Engineer: The target is a DUF6522 family protein from Roseobacteraceae, possibly a single domain of it.

Target sequence: MKLSLANGQVTVDGADLAPLLAMEPDGLRRKMRDGDVRILSETGEGDDAGRQRVTFWTKQWRVRLTCDAEGVVVKQSRARIGP

Starting nanobody, numbered sequentially like the target: QVQLQESGGGLVQAGGSLRLSCAASGNTDNINRMGWYRQAPGKERELVASISRRGSADYADSVKGRFTISRDNAKNTVYLQMNSLKPEDTAVYYCAAHLADFDGSRIRIELNDNYWGQGTQVTVSS

The two are predicted to dock like this:
């Protein structure tokens, strides 16, 4: 999976992200618009310098993607955090 | 393009209450979530509470039952009512606003995760 890094933004394809959050792309779009997916983007430091980490939360799942400077995902984790 | 102005911090005795306010101005139409994070010296910034455009709230376990987040849609303002304050609540409290935008099927996210306020100090004395 590859993220696009440009113009101070990270871009991710909804079709790639939605299955990780156990939903269809249209469902993810609606939740994103309503603010029902919490998002945190972090710039890496120290050993992770040059990397970007983006975390997505729903009520059930936490998905964390770490990418390099070209946007290639080098780490991916998913944890169930609710019923 | 979005500015956040926090207010309401200060010094309070344990067991007391404070109400924080955060007003958003500028290009606010795409704000889909607002909330509060805090950072104590030597600790990482942590979520305190956030609220979606739809009004769904999330709280850190350490503040559940004591803190309440609310929003005033007319003013683009969120409030954090902090009751039963403890010395452990002492921190700089930061307002955050998250914007989401779509380009076809693609989701665009700001690299610095959210717009942030400058922070307001909350000090709870024993």
């Amino acid at each position: 999976m590859k993220l696009s890094l440009a113009n101070g933004q990270v871009t991710v394809d909804g079709a790639d992200l939605a299955p990780l959050l156990a939903m269809e792309p249209d469902g993810l779009r609606r939740k994103m618009r309503d603010g029902d997916v919490r998002i945190l983007s972090e710039t890496g430091e120290g050993d992770d310098a040059g990397r970007q980490r983006v975390t997505f939360w729903t009520k059930q799942w936490r998905v964390r993607l770490t990418c390099d400077a070209e946007g290639v995902v080098v780490k991916q984790s998913r944890a169930r955090i609710g019923p | 393009q979005v500015q956040l102005q926090e207010s309401g911090g200060g010094l309070v005795q344990a067991g007391g209450s404070l109400r924080l306010s955060c007003a958003a101005s500028g290009n606010t139409d795409n704000i889909n979530r607002m909330g509060w994070y805090r950072q104590a010296p030597g600790k990482e910034r942590e979520l305190v509470a956030s609220i979606s455009r739809r009004g769904s709230a999330d709280y850190a376990d350490s503040v559940k039952g004591r803190f309440t987040i609310s929003r005033d849609n007319a003013k683009n303002t969120v409030y954090l009512q902090m009751n039963s304050l403890k010395p452990e609540d002492t921190a700089v409290y930061y307002c955050a606003a998250h914007l989401a935008d779509f380009d076809g099927s693609r989701i665009r996210i700001e690299l610095n995760d959210n717009y942030w306020g400058q922070g307001t100090q909350v000090t709870v004395s024993s």

Analyst: Every structure and change in binding here is predicted, not measured.

Engineer: The first trial makes S105N and R106K in the binder's CDR3. The starting design has no reliable pose, so neither old residue has known contacts. Worth it?

Analyst: Not for binding; little change is expected. Asn105 forms a backbone hydrogen bond with target Gly14, while Lys106 rests on target Thr11 and makes a salt bridge with Asp13. These contacts bring no clear gain, and the starting design remains the current lead.

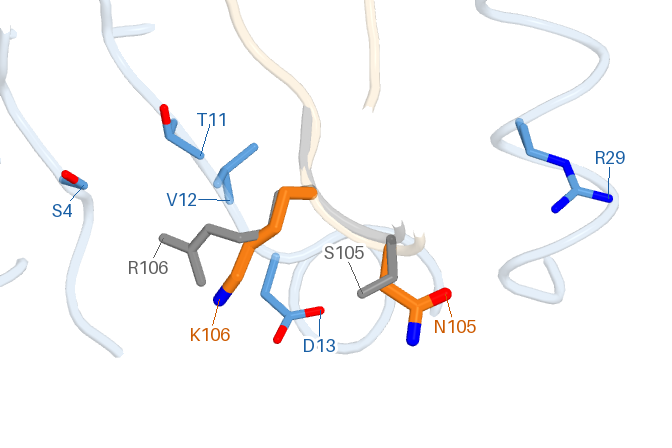
S105N and R106K near target Thr11, Val12 and Asp13, with old side chains gray, new ones orange and target residues blue. The close-ups each come from a single predicted structure, whose polar contacts are dashed; the text goes by what most predictions agree on, which may be fewer bonds.

Engineer: Take I107S and I109G, two more CDR3 positions with no established contacts. Stronger or weaker?

Analyst: Weaker, by prediction. The variant finds no dependable pose either, so contacts cannot explain it. Removing two hydrophobic side chains may cost useful surface. Neither substitution is kept.

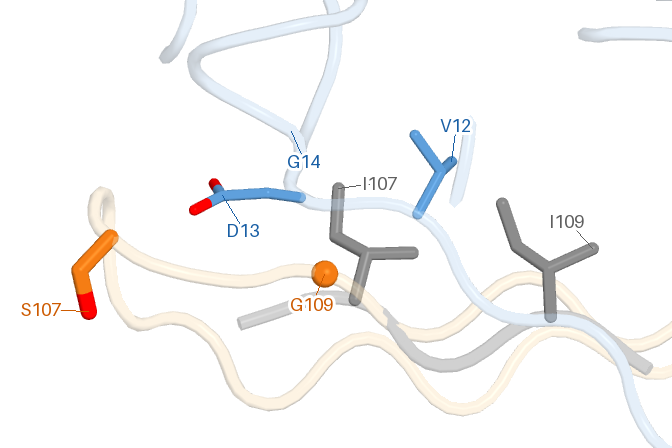
I107S and I109G by target Val12, Asp13 and Gly14, with the old binder laid onto the new pose.

Engineer: His98, early in CDR3, also has no known partner. Does H98E leave binding unchanged?

Analyst: No, predicted binding rises sharply. The binder now adopts a defined pose, with Glu98 lying against target Ile39 and hydrogen bonding to its backbone. A carboxylate is a good acceptor for a backbone NH, so it plausibly anchors the loop on that strand. H98E becomes the current lead.

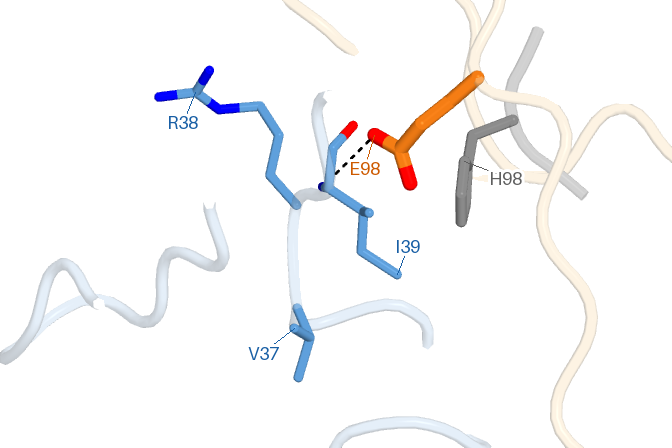
H98E beside target Val37, Arg38 and Ile39.

Engineer: In that lead, binder Arg106 rests on target Thr11. I claim R106K would impair recognition. True?

Analyst: Not true; modelled recognition stays about steady. Lys106 keeps the Thr11 contact and adds a salt bridge with target Asp13. Binder Arg54 also trades its hydrogen bond to the backbone of target Arg33 for a salt bridge with Asp34. Exposed charge pairs often earn little because water competes for them, which may apply here. Arg106 stays.

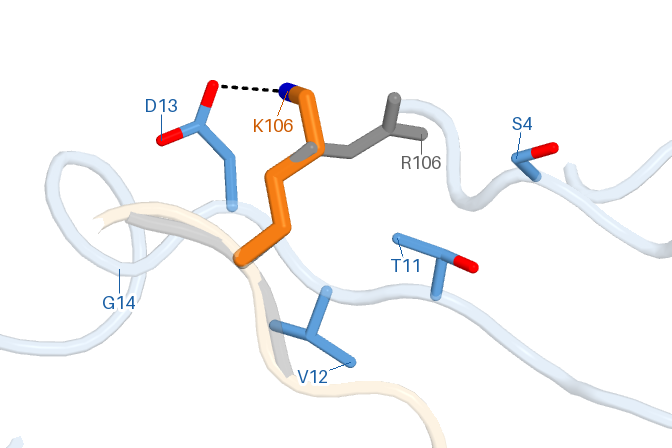
R106K near target Thr11, Val12 and Asp13.

Engineer: Rate R106K together with E110L. Binder Arg106 touches target Thr11, and binder Glu110 hydrogen bonds to target Gln9.

Analyst: Harmful, most likely, going by the prediction. Lys106 and binder Arg54 behave as in the previous trial, but Leu110 can only lean on Gln9. Binder Ile107 also loses target Phe56, and binder Ile109 loses its packing on target Val10. Since R106K alone is neutral, the likely cost is E110L, which removes a polar partner for the glutamine. The pair is dropped.

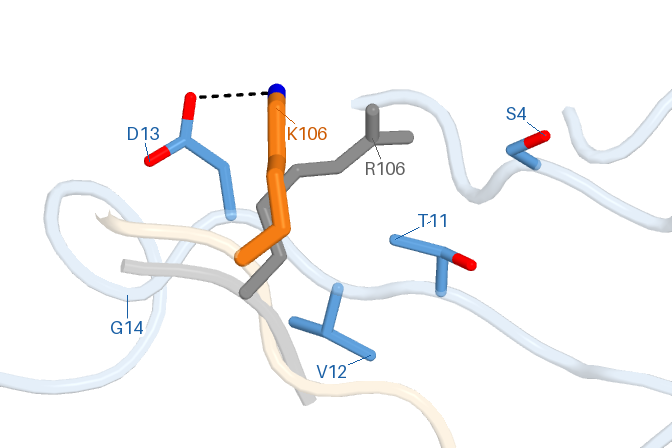
The R106K site of this pair, with target Thr11, Val12 and Asp13.

Engineer: In CDR2, binder Arg54 lies against target Arg33 and hydrogen bonds to its backbone. Which way does affinity move with R54A?

Analyst: Downward, in the model. Ala54 only grazes target Asp34, and binder Ile107 and Ile109 again lose their packing on target Phe56 and Val10. Alanine probably lacks the reach and the donor groups to hold this end of the target's helix. Arg54 is retained.

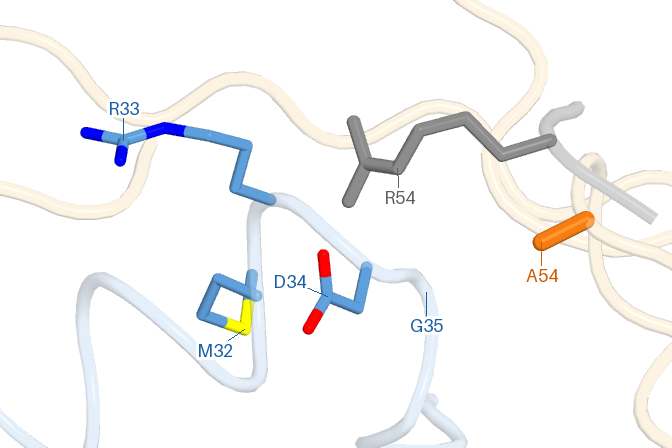
R54A near target Arg33, Asp34 and Gly35.

Engineer: Now L111A with D113N, in CDR3. Leu111 bonds backbone to backbone with target Gly8 and packs against Gly8, Gln9, Val10 and Gln52. Asp113 just brushes target Thr43. Worth it?

Analyst: Probably, yes; a large gain is predicted. Ala111 keeps the Gly8 bond, and its backbone adds bonds to target Ser41, Glu42 and Gln52. Asn113 hydrogen bonds to the backbone of target Ile39 and Ser41 and sits against Leu40 and Ser41. Among other shifts, binder Asn32 bonds to target Val37, binder Glu110 to Ser41, and binder Arg54 switches to the Asp34 salt bridge.

Asparagine can donate hydrogen bonds that aspartate cannot, and alanine may let the loop settle closer, but this trial cannot divide the credit. Both enter the current lead.

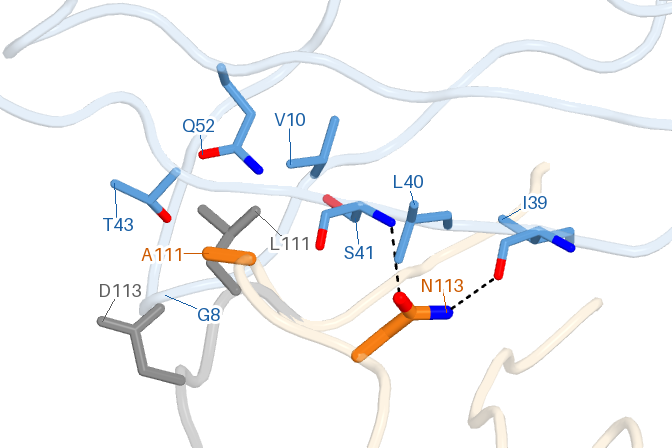
L111A and D113N among target Gly8, Ile39, Leu40, Ser41 and Gln52.

Engineer: Binder Glu98 now packs against target Arg38 and Ile39 and bonds to the Ile39 backbone. Binder Ala111 makes its four backbone links. With E98R and A111G, is the binder stronger or weaker?

Analyst: Far weaker in the prediction, with no trustworthy pose left. Arginine would put a positive charge beside target Arg38 and remove an acceptor, while glycine could loosen the loop. Either or both may be responsible, and neither is kept.

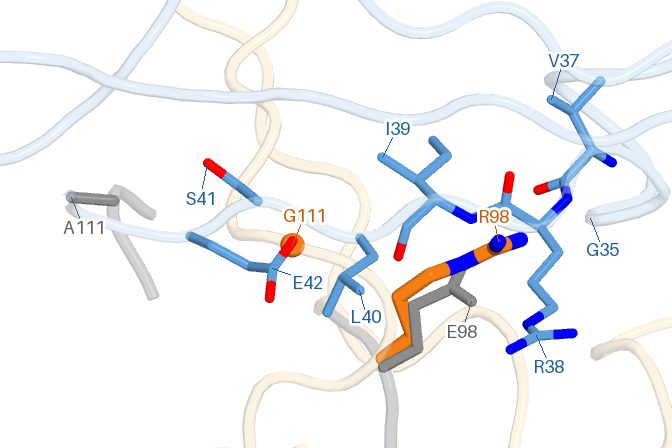
E98R and A111G near target Arg38, Ile39 and Ser41, with the variant laid onto the earlier design's pose.

Engineer: Ser52 in CDR2 hydrogen bonds to the backbone of target Asp34 and touches Gly35. Does S52Y leave binding unchanged?

Analyst: No, computed binding goes down. Tyr52 still touches Gly35 but loses the hydrogen bond, and binder Arg54 loses its salt bridge with Asp34. A new bond from binder Asn114 to the target's Ile39 backbone does not compensate. The ring seems too bulky for a spot that suits a short hydroxyl, so Ser52 stays.

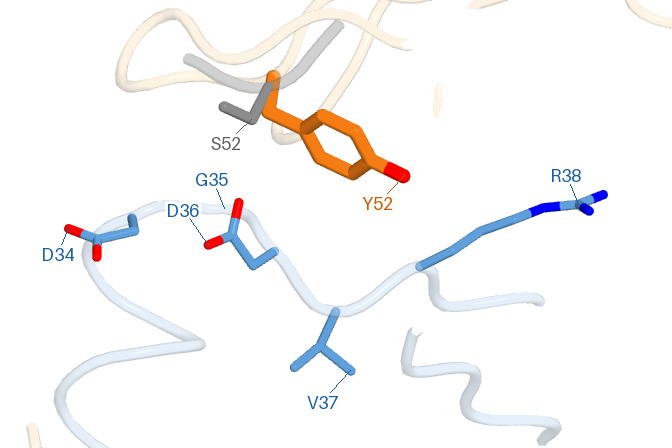
S52Y beside target Asp34, Gly35 and Asp36.

Engineer: Binder Arg53 in CDR2 lightly touches target Arg33, Asp34 and Gly35, and binder Ala100 in CDR3 grazes target Ile39. Suppose I say R53K with A100F impairs recognition. True?

Analyst: True, according to the prediction. Lys53 has no lasting contact, while Phe100 packs against target Met32 and Ile39. That added hydrophobic contact looks useful, so the contacts do not readily explain the decline or show which substitution causes it. Both are set aside.

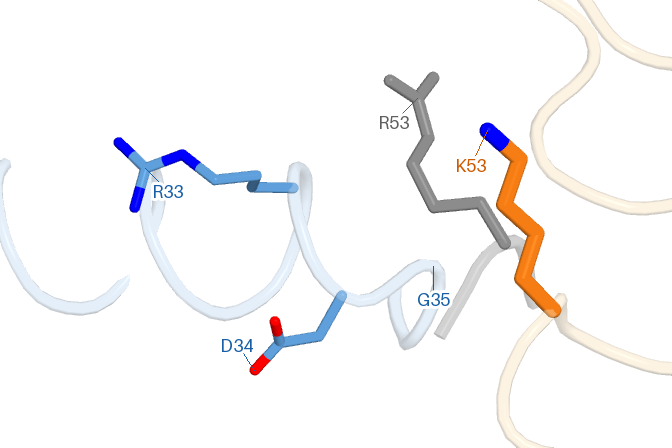
The R53K site of this pair, with target Arg33, Asp34 and Gly35.

Engineer: Rate I107A with A111L. Binder Ile107 pairs its backbone with target Val12 and packs on Met32. Binder Ala111 bonds through its backbone to target Gly8, Ser41, Glu42 and Gln52.

Analyst: Most likely neutral, as modelled. Ala107 keeps the Val12 bond but loses Met32. Leu111 keeps all four bonds and regains its earlier packing. The effects might cancel, or backbone pairing may matter more than side-chain size. Those bonds evidently do not require alanine at 111, which hints that Asn113 matters in the earlier gain. The current lead stands.

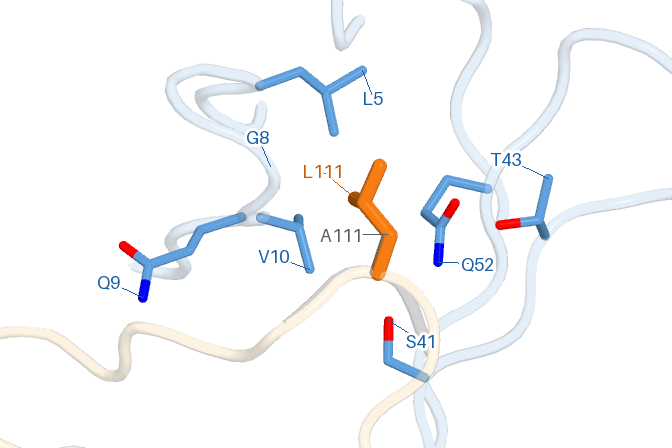
The A111L site of this pair, with target Gly8, Gln9, Val10 and Gln52.

Engineer: Back to binder Glu98, which lies on target Arg38 and Ile39 and bonds to the latter's backbone. Where does affinity go with E98I?

Analyst: Steeply downward, by prediction. Ile98 still packs on Ile39, but the hydrogen bond and the Arg38 contact vanish, as does binder Asn32's bond to target Val37. Hydrophobic contact alone appears insufficient. With histidine and arginine also in much poorer designs, an acidic acceptor looks best suited here. Glu98 stays.

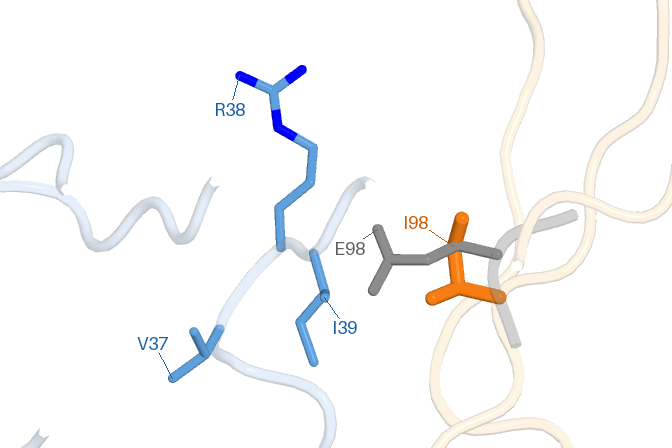
E98I next to target Val37, Arg38 and Ile39.

Engineer: Consider F102W and I107V in CDR3. Phe102 packs against target Arg29 and Met32, and Ile107 has its Val12 backbone bond and Met32 contact. Worth it?

Analyst: Probably, yes; a gain is predicted. Trp102 keeps both partners and reaches target Gly14. Val107 keeps its contacts and also packs on Val12. Binder Arg53 gains a backbone bond with target Asp34, and binder Arg106 now touches Asp13. A larger ring with a smaller neighbor may fit this surface more snugly, though neither is tested alone. Both join the current lead.

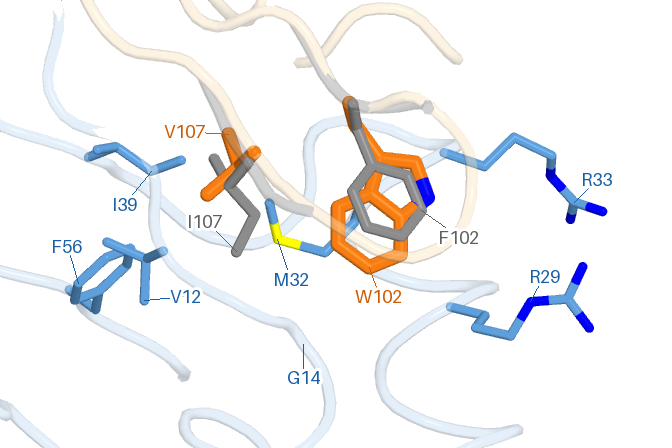
F102W and I107V among target Val12, Gly14, Arg29 and Met32.

Engineer: Binder Ser105 bonds backbone to backbone with target Gly14. Would S105G make a stronger or weaker binder?

Analyst: A weaker one is expected. Gly105 keeps that bond, and binder Trp102 picks up target Leu28, but the contacts just gained by binder Arg53, Arg106 and Val107 disappear. Glycine's flexibility may unsettle the loop. Ser105 is kept.

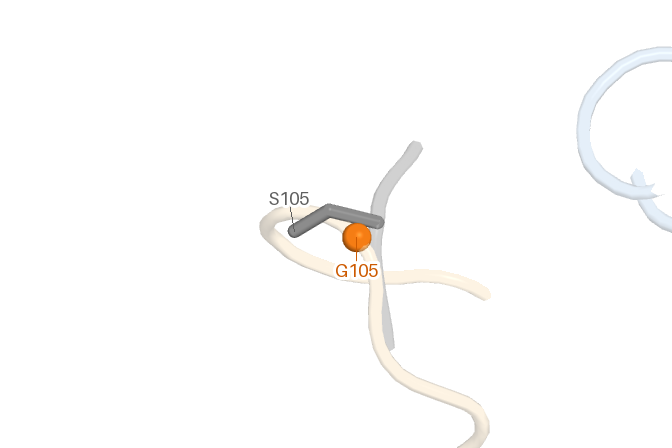
Close-up of S105G, with no target residue near enough to be drawn.

Engineer: Binder Ile109 pairs its backbone with target Val10 and packs against Ile39 and Phe56. Does I109V leave binding unchanged?

Analyst: Yes, essentially unchanged in the model. Val109 keeps the backbone bond and packs on target Ser41 in place of Ile39 and Phe56. Both side chains are beta-branched and favor strands, which may be what counts. Ile109 stays.

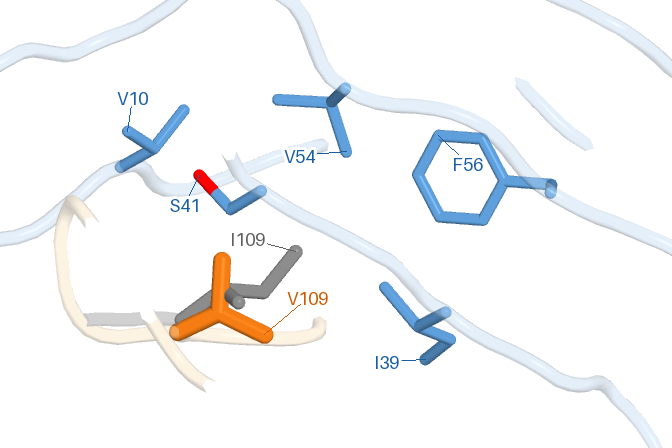
I109V near target Val10, Ile39, Ser41 and Phe56.

Engineer: Binder Arg106 now rests on both Thr11 and Asp13 of the target. In this setting, R106K would impair recognition. True?

Analyst: Not true; predicted recognition holds about level. Lys106 touches Thr11 and again forms the Asp13 salt bridge. Either long, positive side chain seems adequate, and the current lead is unchanged.

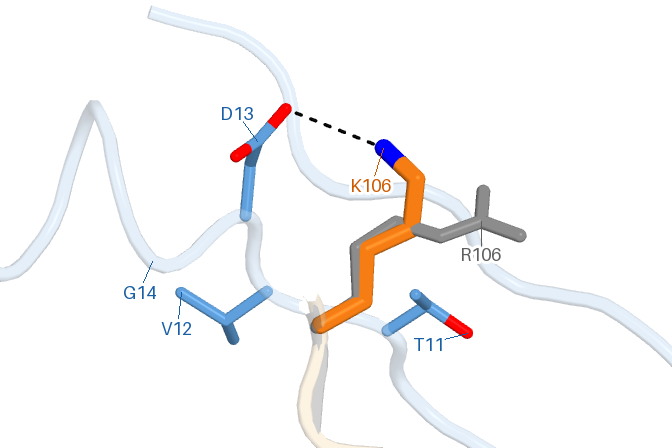
R106K beside target Thr11, Val12 and Asp13.

Engineer: Which design comes out best overall?

Analyst: The one carrying H98E, F102W, I107V, L111A and D113N. It has a confidently modelled interface and is predicted to bind far better than the starting design.

Final sequence: QVQLQESGGGLVQAGGSLRLSCAASGNTDNINRMGWYRQAPGKERELVASISRRGSADYADSVKGRFTISRDNAKNTVYLQMNSLKPEDTAVYYCAAELADWDGSRVRIEANNNYWGQGTQVTVSS

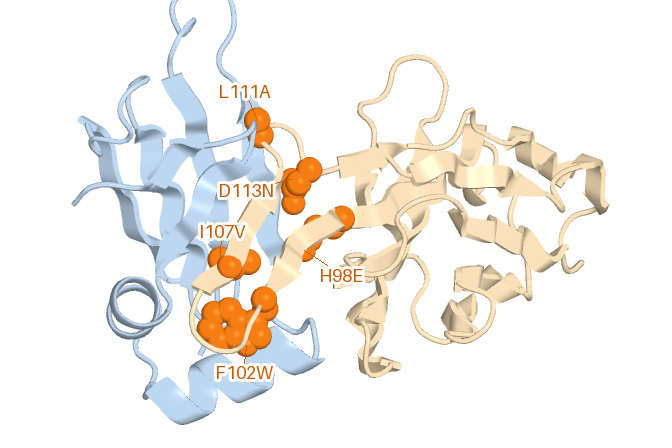
The whole final complex, with the target pale blue, the binder pale orange and side chains that differ from the start as orange spheres.

Engineer: So what does this target want from a binder?

Analyst: The predictions favor a CDR3 that reads the target's backbone. Binder positions 105, 107, 109 and 111 pair with target Gly14, Val12, Val10 and Gly8, like an added strand. Along the target's Ile39 to Ser41 stretch, they favor glutamate at binder 98, the clearest single gain, and asparagine at 113, which arrives alongside Ala111.

Tryptophan at 102, paired with valine at 107, suits the surface around target Met32. In CDR2, a small hydroxyl at 52 and arginine at 54 hold the region around target Asp34. There is latitude for arginine or lysine at 106, isoleucine or valine at 109, and probably alanine or leucine at 111.

The predictions disfavor replacing Glu98, adding bulk at 52, shortening Arg54 and, probably, putting a hydrophobic residue at 110. Glycine in the paired stretch also looks risky, since every variant introducing it fares worse, although only S105G tests it alone.